Side-chain changes in a minibinder against a Psychrobacter cupin

The site on this cupin domain-containing protein from Psychrobacter poses a mixed chemical problem: a binder must satisfy the backbone of an exposed strand, cover aromatic and aliphatic side chains, and accommodate both acidic and basic groups nearby. All structures and binding outcomes described here are computational predictions, not experimental measurements.

Target sequence: MSSDETQHVVIDTYKDANWQQQGNRNICPLFSDGVEHVSLQRIDAGELLFTETIHGGAEILVVAGELIEGKQVYQQDSWIRLPIDINVQIKAGVEGATIYLKTGHLNHVIGLDIQEA

Starting binder, 89 residues: GFVFRFDVAEVSEDGIRLRFTDEKFLPTVYVDLSIKDGKLAISKVIAQRDKKSKLSRAELREAGLEIADFVERNIDDIYKLYLILLKNN

In the starting model, V45 and A47 on the binder's fourth strand form backbone hydrogen bonds with target R81 and W79. The binder's first helix lies alongside, presenting R57, R61 and L65. Each variant is made from the running best, initially this design, and compared with it. Mutations always refer to the binder.

I46V/Q48H scores below the starting design. Binder I46 originally rests against target Y74, while Q48 hydrogen-bonds to target Q75 and S78. Valine shortens the first side chain and histidine changes the reach of the second. Either might matter, but the variant has no reliable pose to examine.

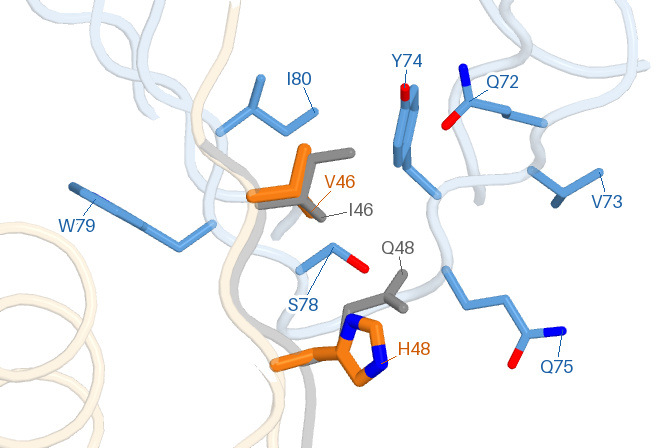
I46V/Q48H near target Y74, Q75 and S78, with old side chains in gray, new ones in orange and target residues in blue. In every panel, a dashed line is a polar contact in that particular model; some don't hold up in repeat predictions, and the text doesn't count them.

For S43D/Q48V, predicted binding is weaker, and the binder's placement is uncertain. Valine cannot make the side-chain hydrogen bonds of Q48. Aspartate also puts a charge where binder S43 grazed the nonpolar target residues L82, P83 and I86, so both mutations are plausible liabilities.

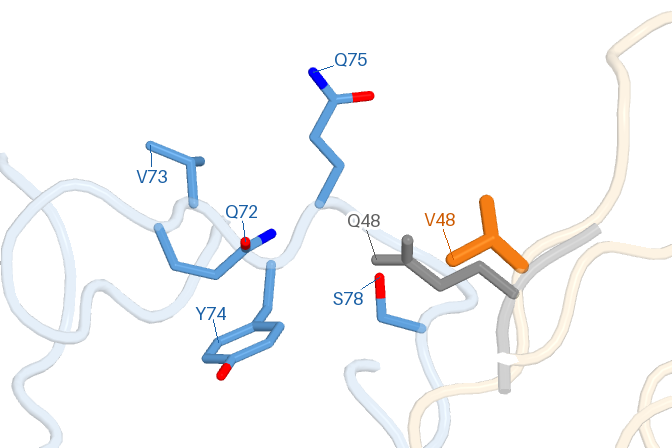
Q48V beside target Y74, Q75 and S78.

L60F/L65P is disfavored by the calculation, which finds no dependable arrangement of the chains. Binder L60 only brushes target D77, whereas L65 lies against target W79 and R81. Proline lacks a backbone NH and may distort the helix, although the larger phenylalanine could also contribute.

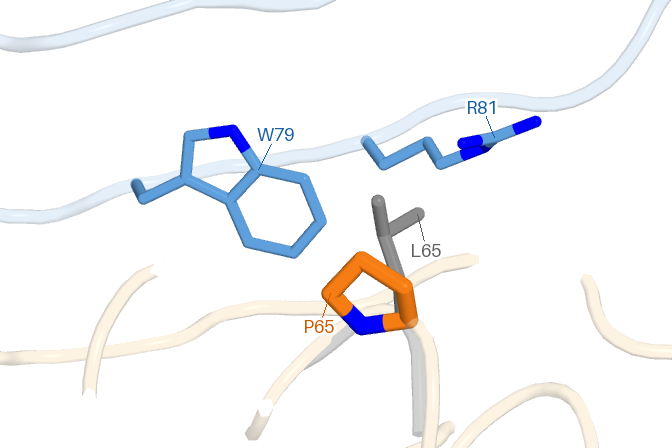
L65P overlaid on the earlier design's pose, with target W79 and R81.

K36A/L60A is predicted to impair binding and leaves the pose unresolved. Both original side chains are peripheral, with binder K36 skimming target I84 and D85, and L60 skimming D77. Such light contacts do not readily explain the result.

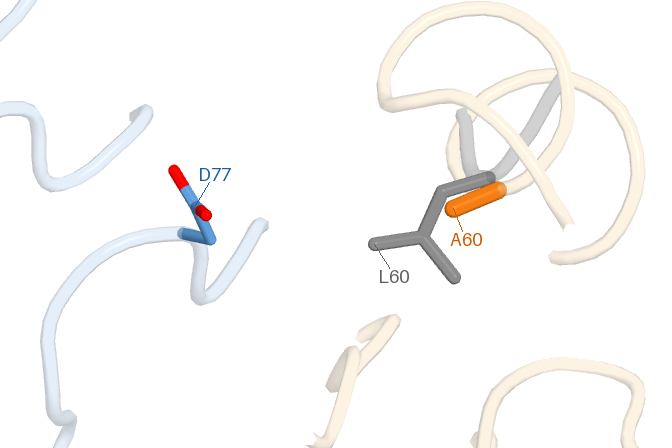
L60A overlaid on the earlier design's pose, next to target D77.

L65F alone scores below the running best. Leucine fits against target W79 and R81, and a larger, rigid phenyl ring may not suit that space, though no trustworthy pose is available to confirm this.

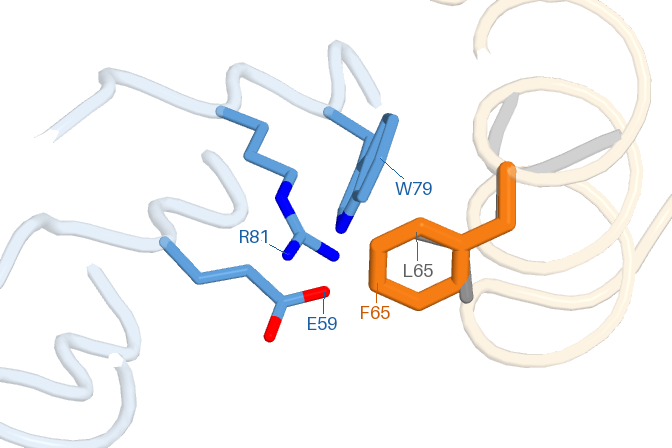
L65F overlaid on the earlier design's pose, with target E59, W79 and R81.

R57F/L65H is predicted to improve binding and becomes the running best. Binder R57 touched target L61 and formed a salt bridge with D77. Phenylalanine gives up that charge pair but contacts target Q7, L61 and W79, a largely nonpolar patch suited to a ring. H65 keeps the contacts with target W79 and R81 and adds a hydrogen bond to R81, while binder R61 loses its packing against target E59. This variant cannot apportion the gain between the two mutations.

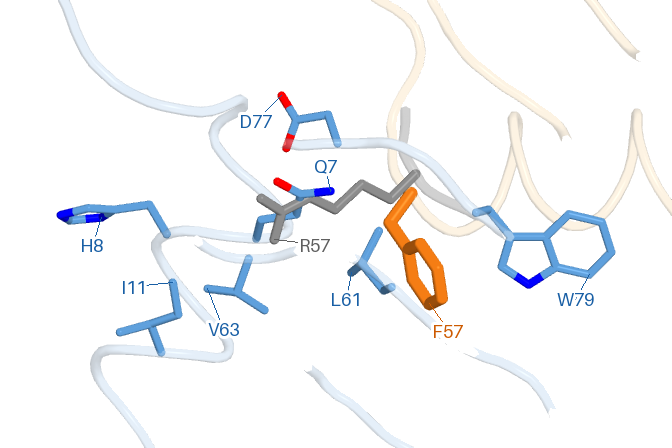
R57F among target Q7, I11, L61, D77 and W79.

With R49E/R61A, predicted binding is much weaker, and no credible pose emerges. Binder R49 paired with target D77, and binder R61 paired with E59 while lying on W79. The mutations remove both salt bridges, strip cover from the tryptophan and place an acid near an acid, which together probably account for the large loss.

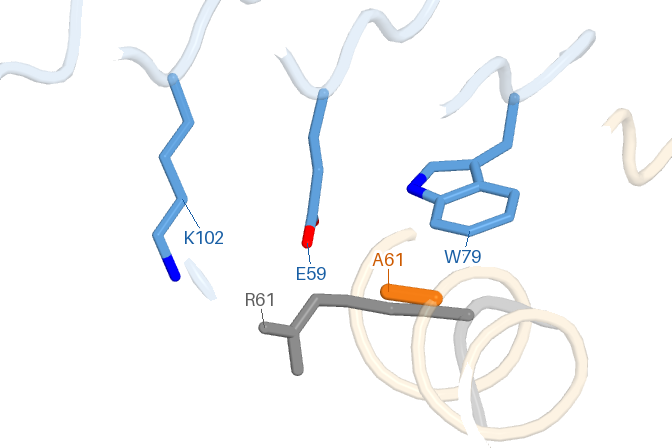
R61A near target E59, W79 and K102.

A47Q is predicted to destabilize the complex. Like alanine, glutamine makes the backbone hydrogen bond to target W79 and touches that residue, so the contacts leave the loss unexplained. A long polar side chain may simply be harder to accommodate beside the indole ring.

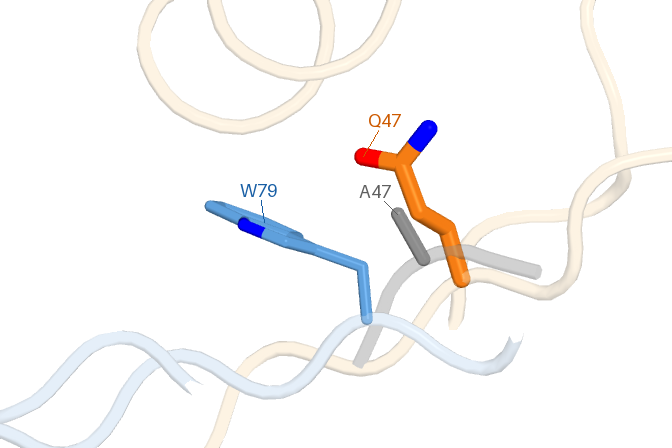
A47Q beside target W79.

K39R/H65L scores above the running best and replaces it. Neither lysine nor arginine at binder position 39 makes a persistent target contact. The restored L65 sits against target W79 and R81 without the histidine's hydrogen bond, which is evidently dispensable. This suggests that F57 drove the earlier gain, although K39R prevents a clean comparison.

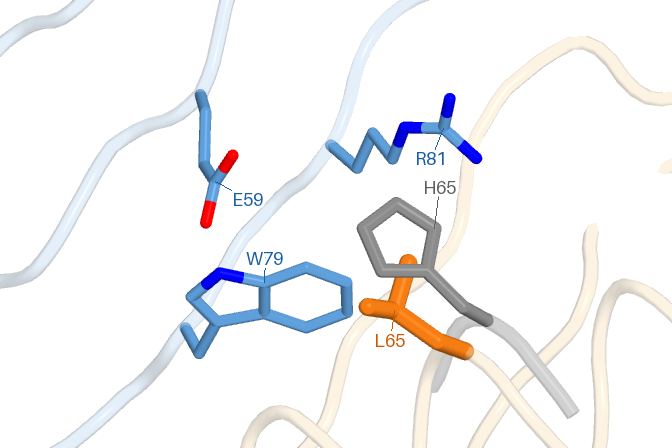
H65L with target E59, W79 and R81.

R61K is disfavored by the calculation. Lysine retains the salt bridge with target E59, the packing on E59 and W79, and the proximity to the like-charged K102. The contacts thus offer no explanation, but arginine's longer reach and flat guanidinium group may fit the acid and the indole better.

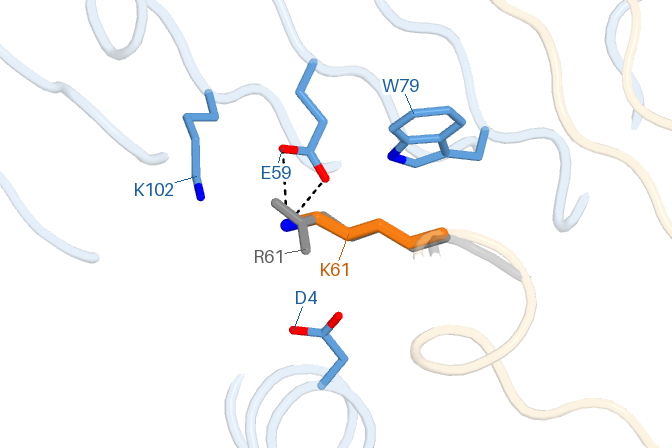
R61K among target D4, E59, W79 and K102.

R17G/R61H scores far below the running best and cannot be placed with confidence. Glycine removes the hydrogen bond from binder R17 to target Q72 and may loosen the binder's second strand. Histidine, shorter than arginine and mostly neutral, is unlikely to preserve the salt bridge with target E59. Their separate effects are unknown.

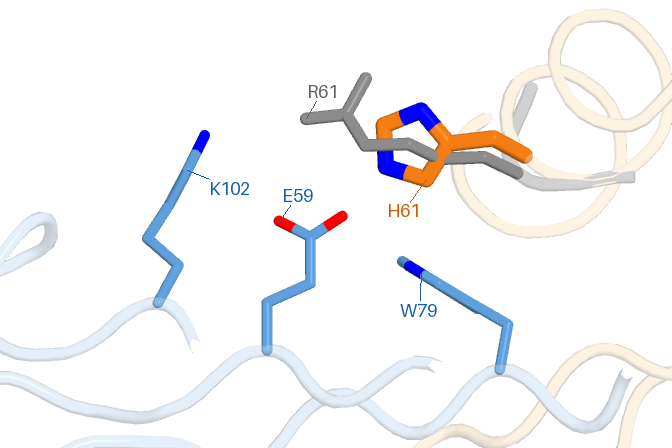
R61H overlaid on the earlier design's pose, with target E59, W79 and K102.

K44E/L65S is predicted to impair binding. Binder K44 formed a salt bridge with target E69 and a hydrogen bond with Y74. Glutamate still contacts target I80 and L82, but loses both polar interactions and brings a like charge close to E69. The small S65 scarcely reaches target W79 and R81, and the binder shifts on the target. Charge repulsion and lost packing may both contribute.

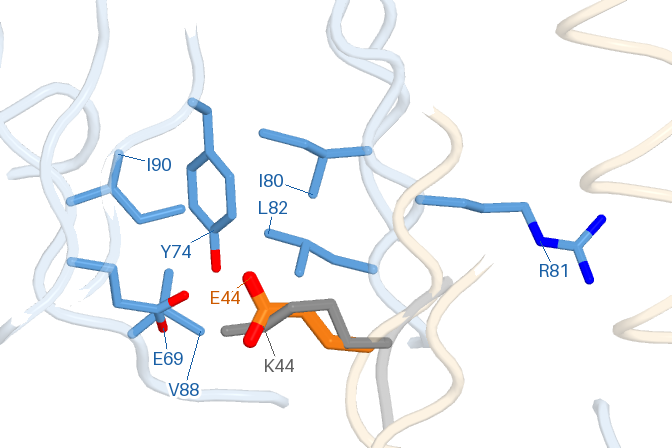
K44E near target E69, Y74, I80 and L82.

V45T is predicted to stabilize the complex and is carried forward. Threonine has valine's branched, strand-friendly shape and keeps both the contact with target W79 and the backbone hydrogen bond to R81. The new contacts arise elsewhere: binder F57 reaches target I11, and binder R61 gains a salt bridge with target D4. The benefit may therefore be indirect, through a small adjustment in how the helix sits.

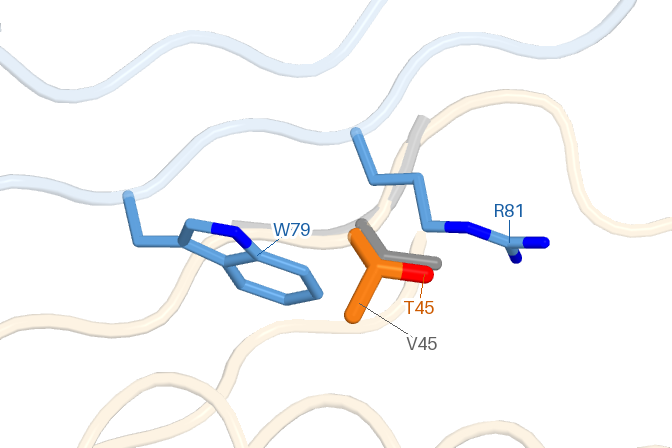
V45T beside target W79 and R81.

Predicted binding is far weaker for T45V/F57Y. The reversion leaves the contacts at position 45 intact, but binder R61 loses its salt bridge with target D4. Y57 still touches target L61, yet gives up I11 and instead contacts D77, forming a hydrogen bond to it. The drop seems too large for the reversion alone, suggesting that the hydroxyl draws the ring away from a more suitable nonpolar setting.

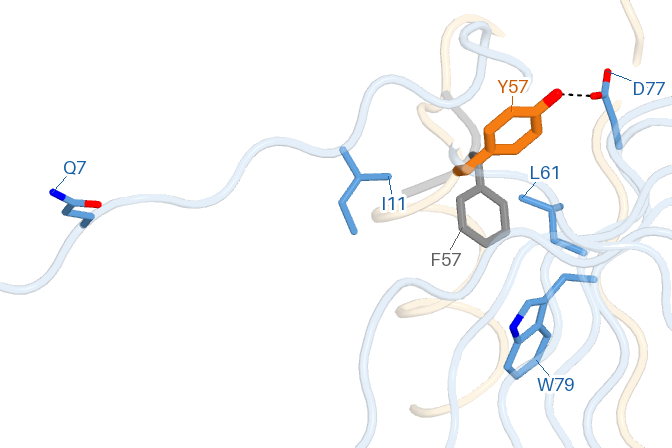
F57Y among target Q7, I11, L61, D77 and W79.

R49K/V71T is favored by the calculation and becomes the running best. Binder K49 stays against target D77 but lacks the arginine's salt bridge, and binder F57 loses its contact with target I11. Position 71, in the binder's helix, has no lasting target contact with either side chain. The contacts do not account for the gain, and neither mutation can be credited alone.

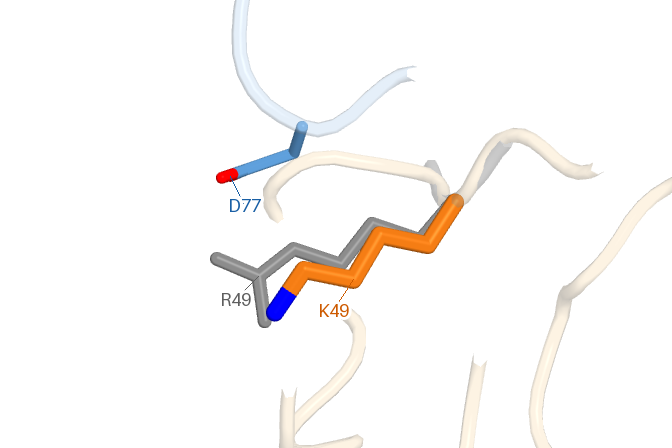
R49K beside target D77.

I46T/Q48H scores below the running best. Binder T46 keeps the contact with target Y74 and adds I80, although it is less hydrophobic than isoleucine. H48 loses the glutamine's hydrogen bond to target S78 and only grazes D77 and S78. Every variant lacking Q48 fares worse, consistent with a role for its amide, but each also carries a second mutation.

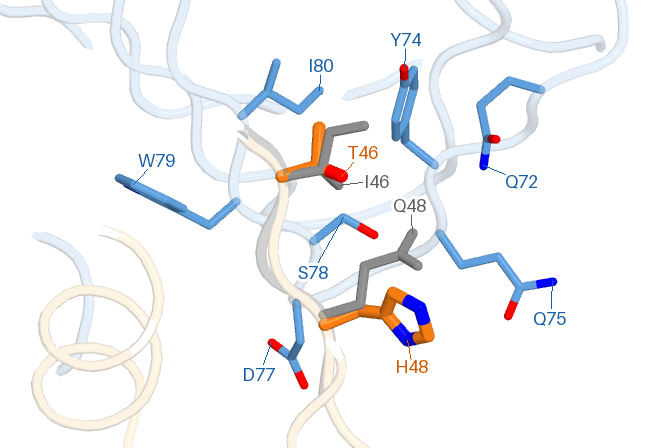
I46T/Q48H near target Y74, D77, S78 and I80.

The best design overall carries K39R/V45T/R49K/R57F/V71T. It scores far above the starting design, and its interface is predicted with confidence.

Final binder: GFVFRFDVAEVSEDGIRLRFTDEKFLPTVYVDLSIKDGRLAISKTIAQKDKKSKLSFAELREAGLEIADFTERNIDDIYKLYLILLKNN

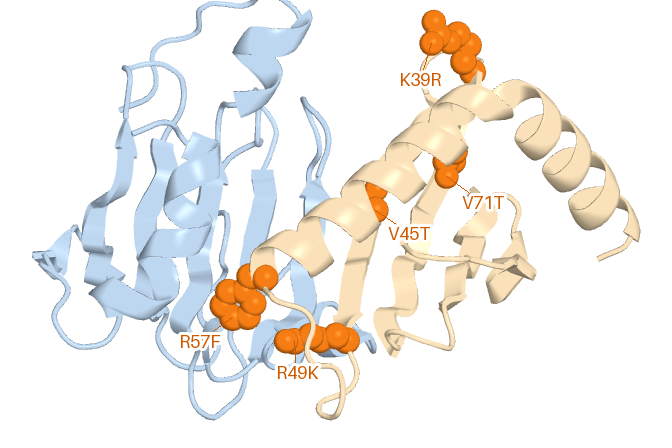
The whole final complex, with the target in pale blue, the binder in pale orange and side chains that differ from the start as orange spheres.

For this target, the predictions favor a binder strand that pairs with the backbone of target W79 and R81, with threonine at binder position 45 and a small alanine at 47. Along that strand, they favor keeping K44 for target E69 and Y74, a hydrophobic I46 against Y74, and the Q48 amide for S78. Lysine suffices at binder position 49 without a salt bridge to target D77, and binder R17 retains its hydrogen bond to target Q72. On the helix, the preferred set is phenylalanine at 57 against target L61, arginine at 61 bridging target D4 and E59, and leucine at 65, with binder L60, R61 and L65 together covering target W79.

The clearest substitutions to avoid, each disfavored on its own, are glutamine at binder position 47, lysine at 61 and phenylalanine at 65. Paired mutations also argue, less directly, against acids facing target E69 or D77, tyrosine at 57, proline or serine at 65, and replacing Q48 or truncating R61.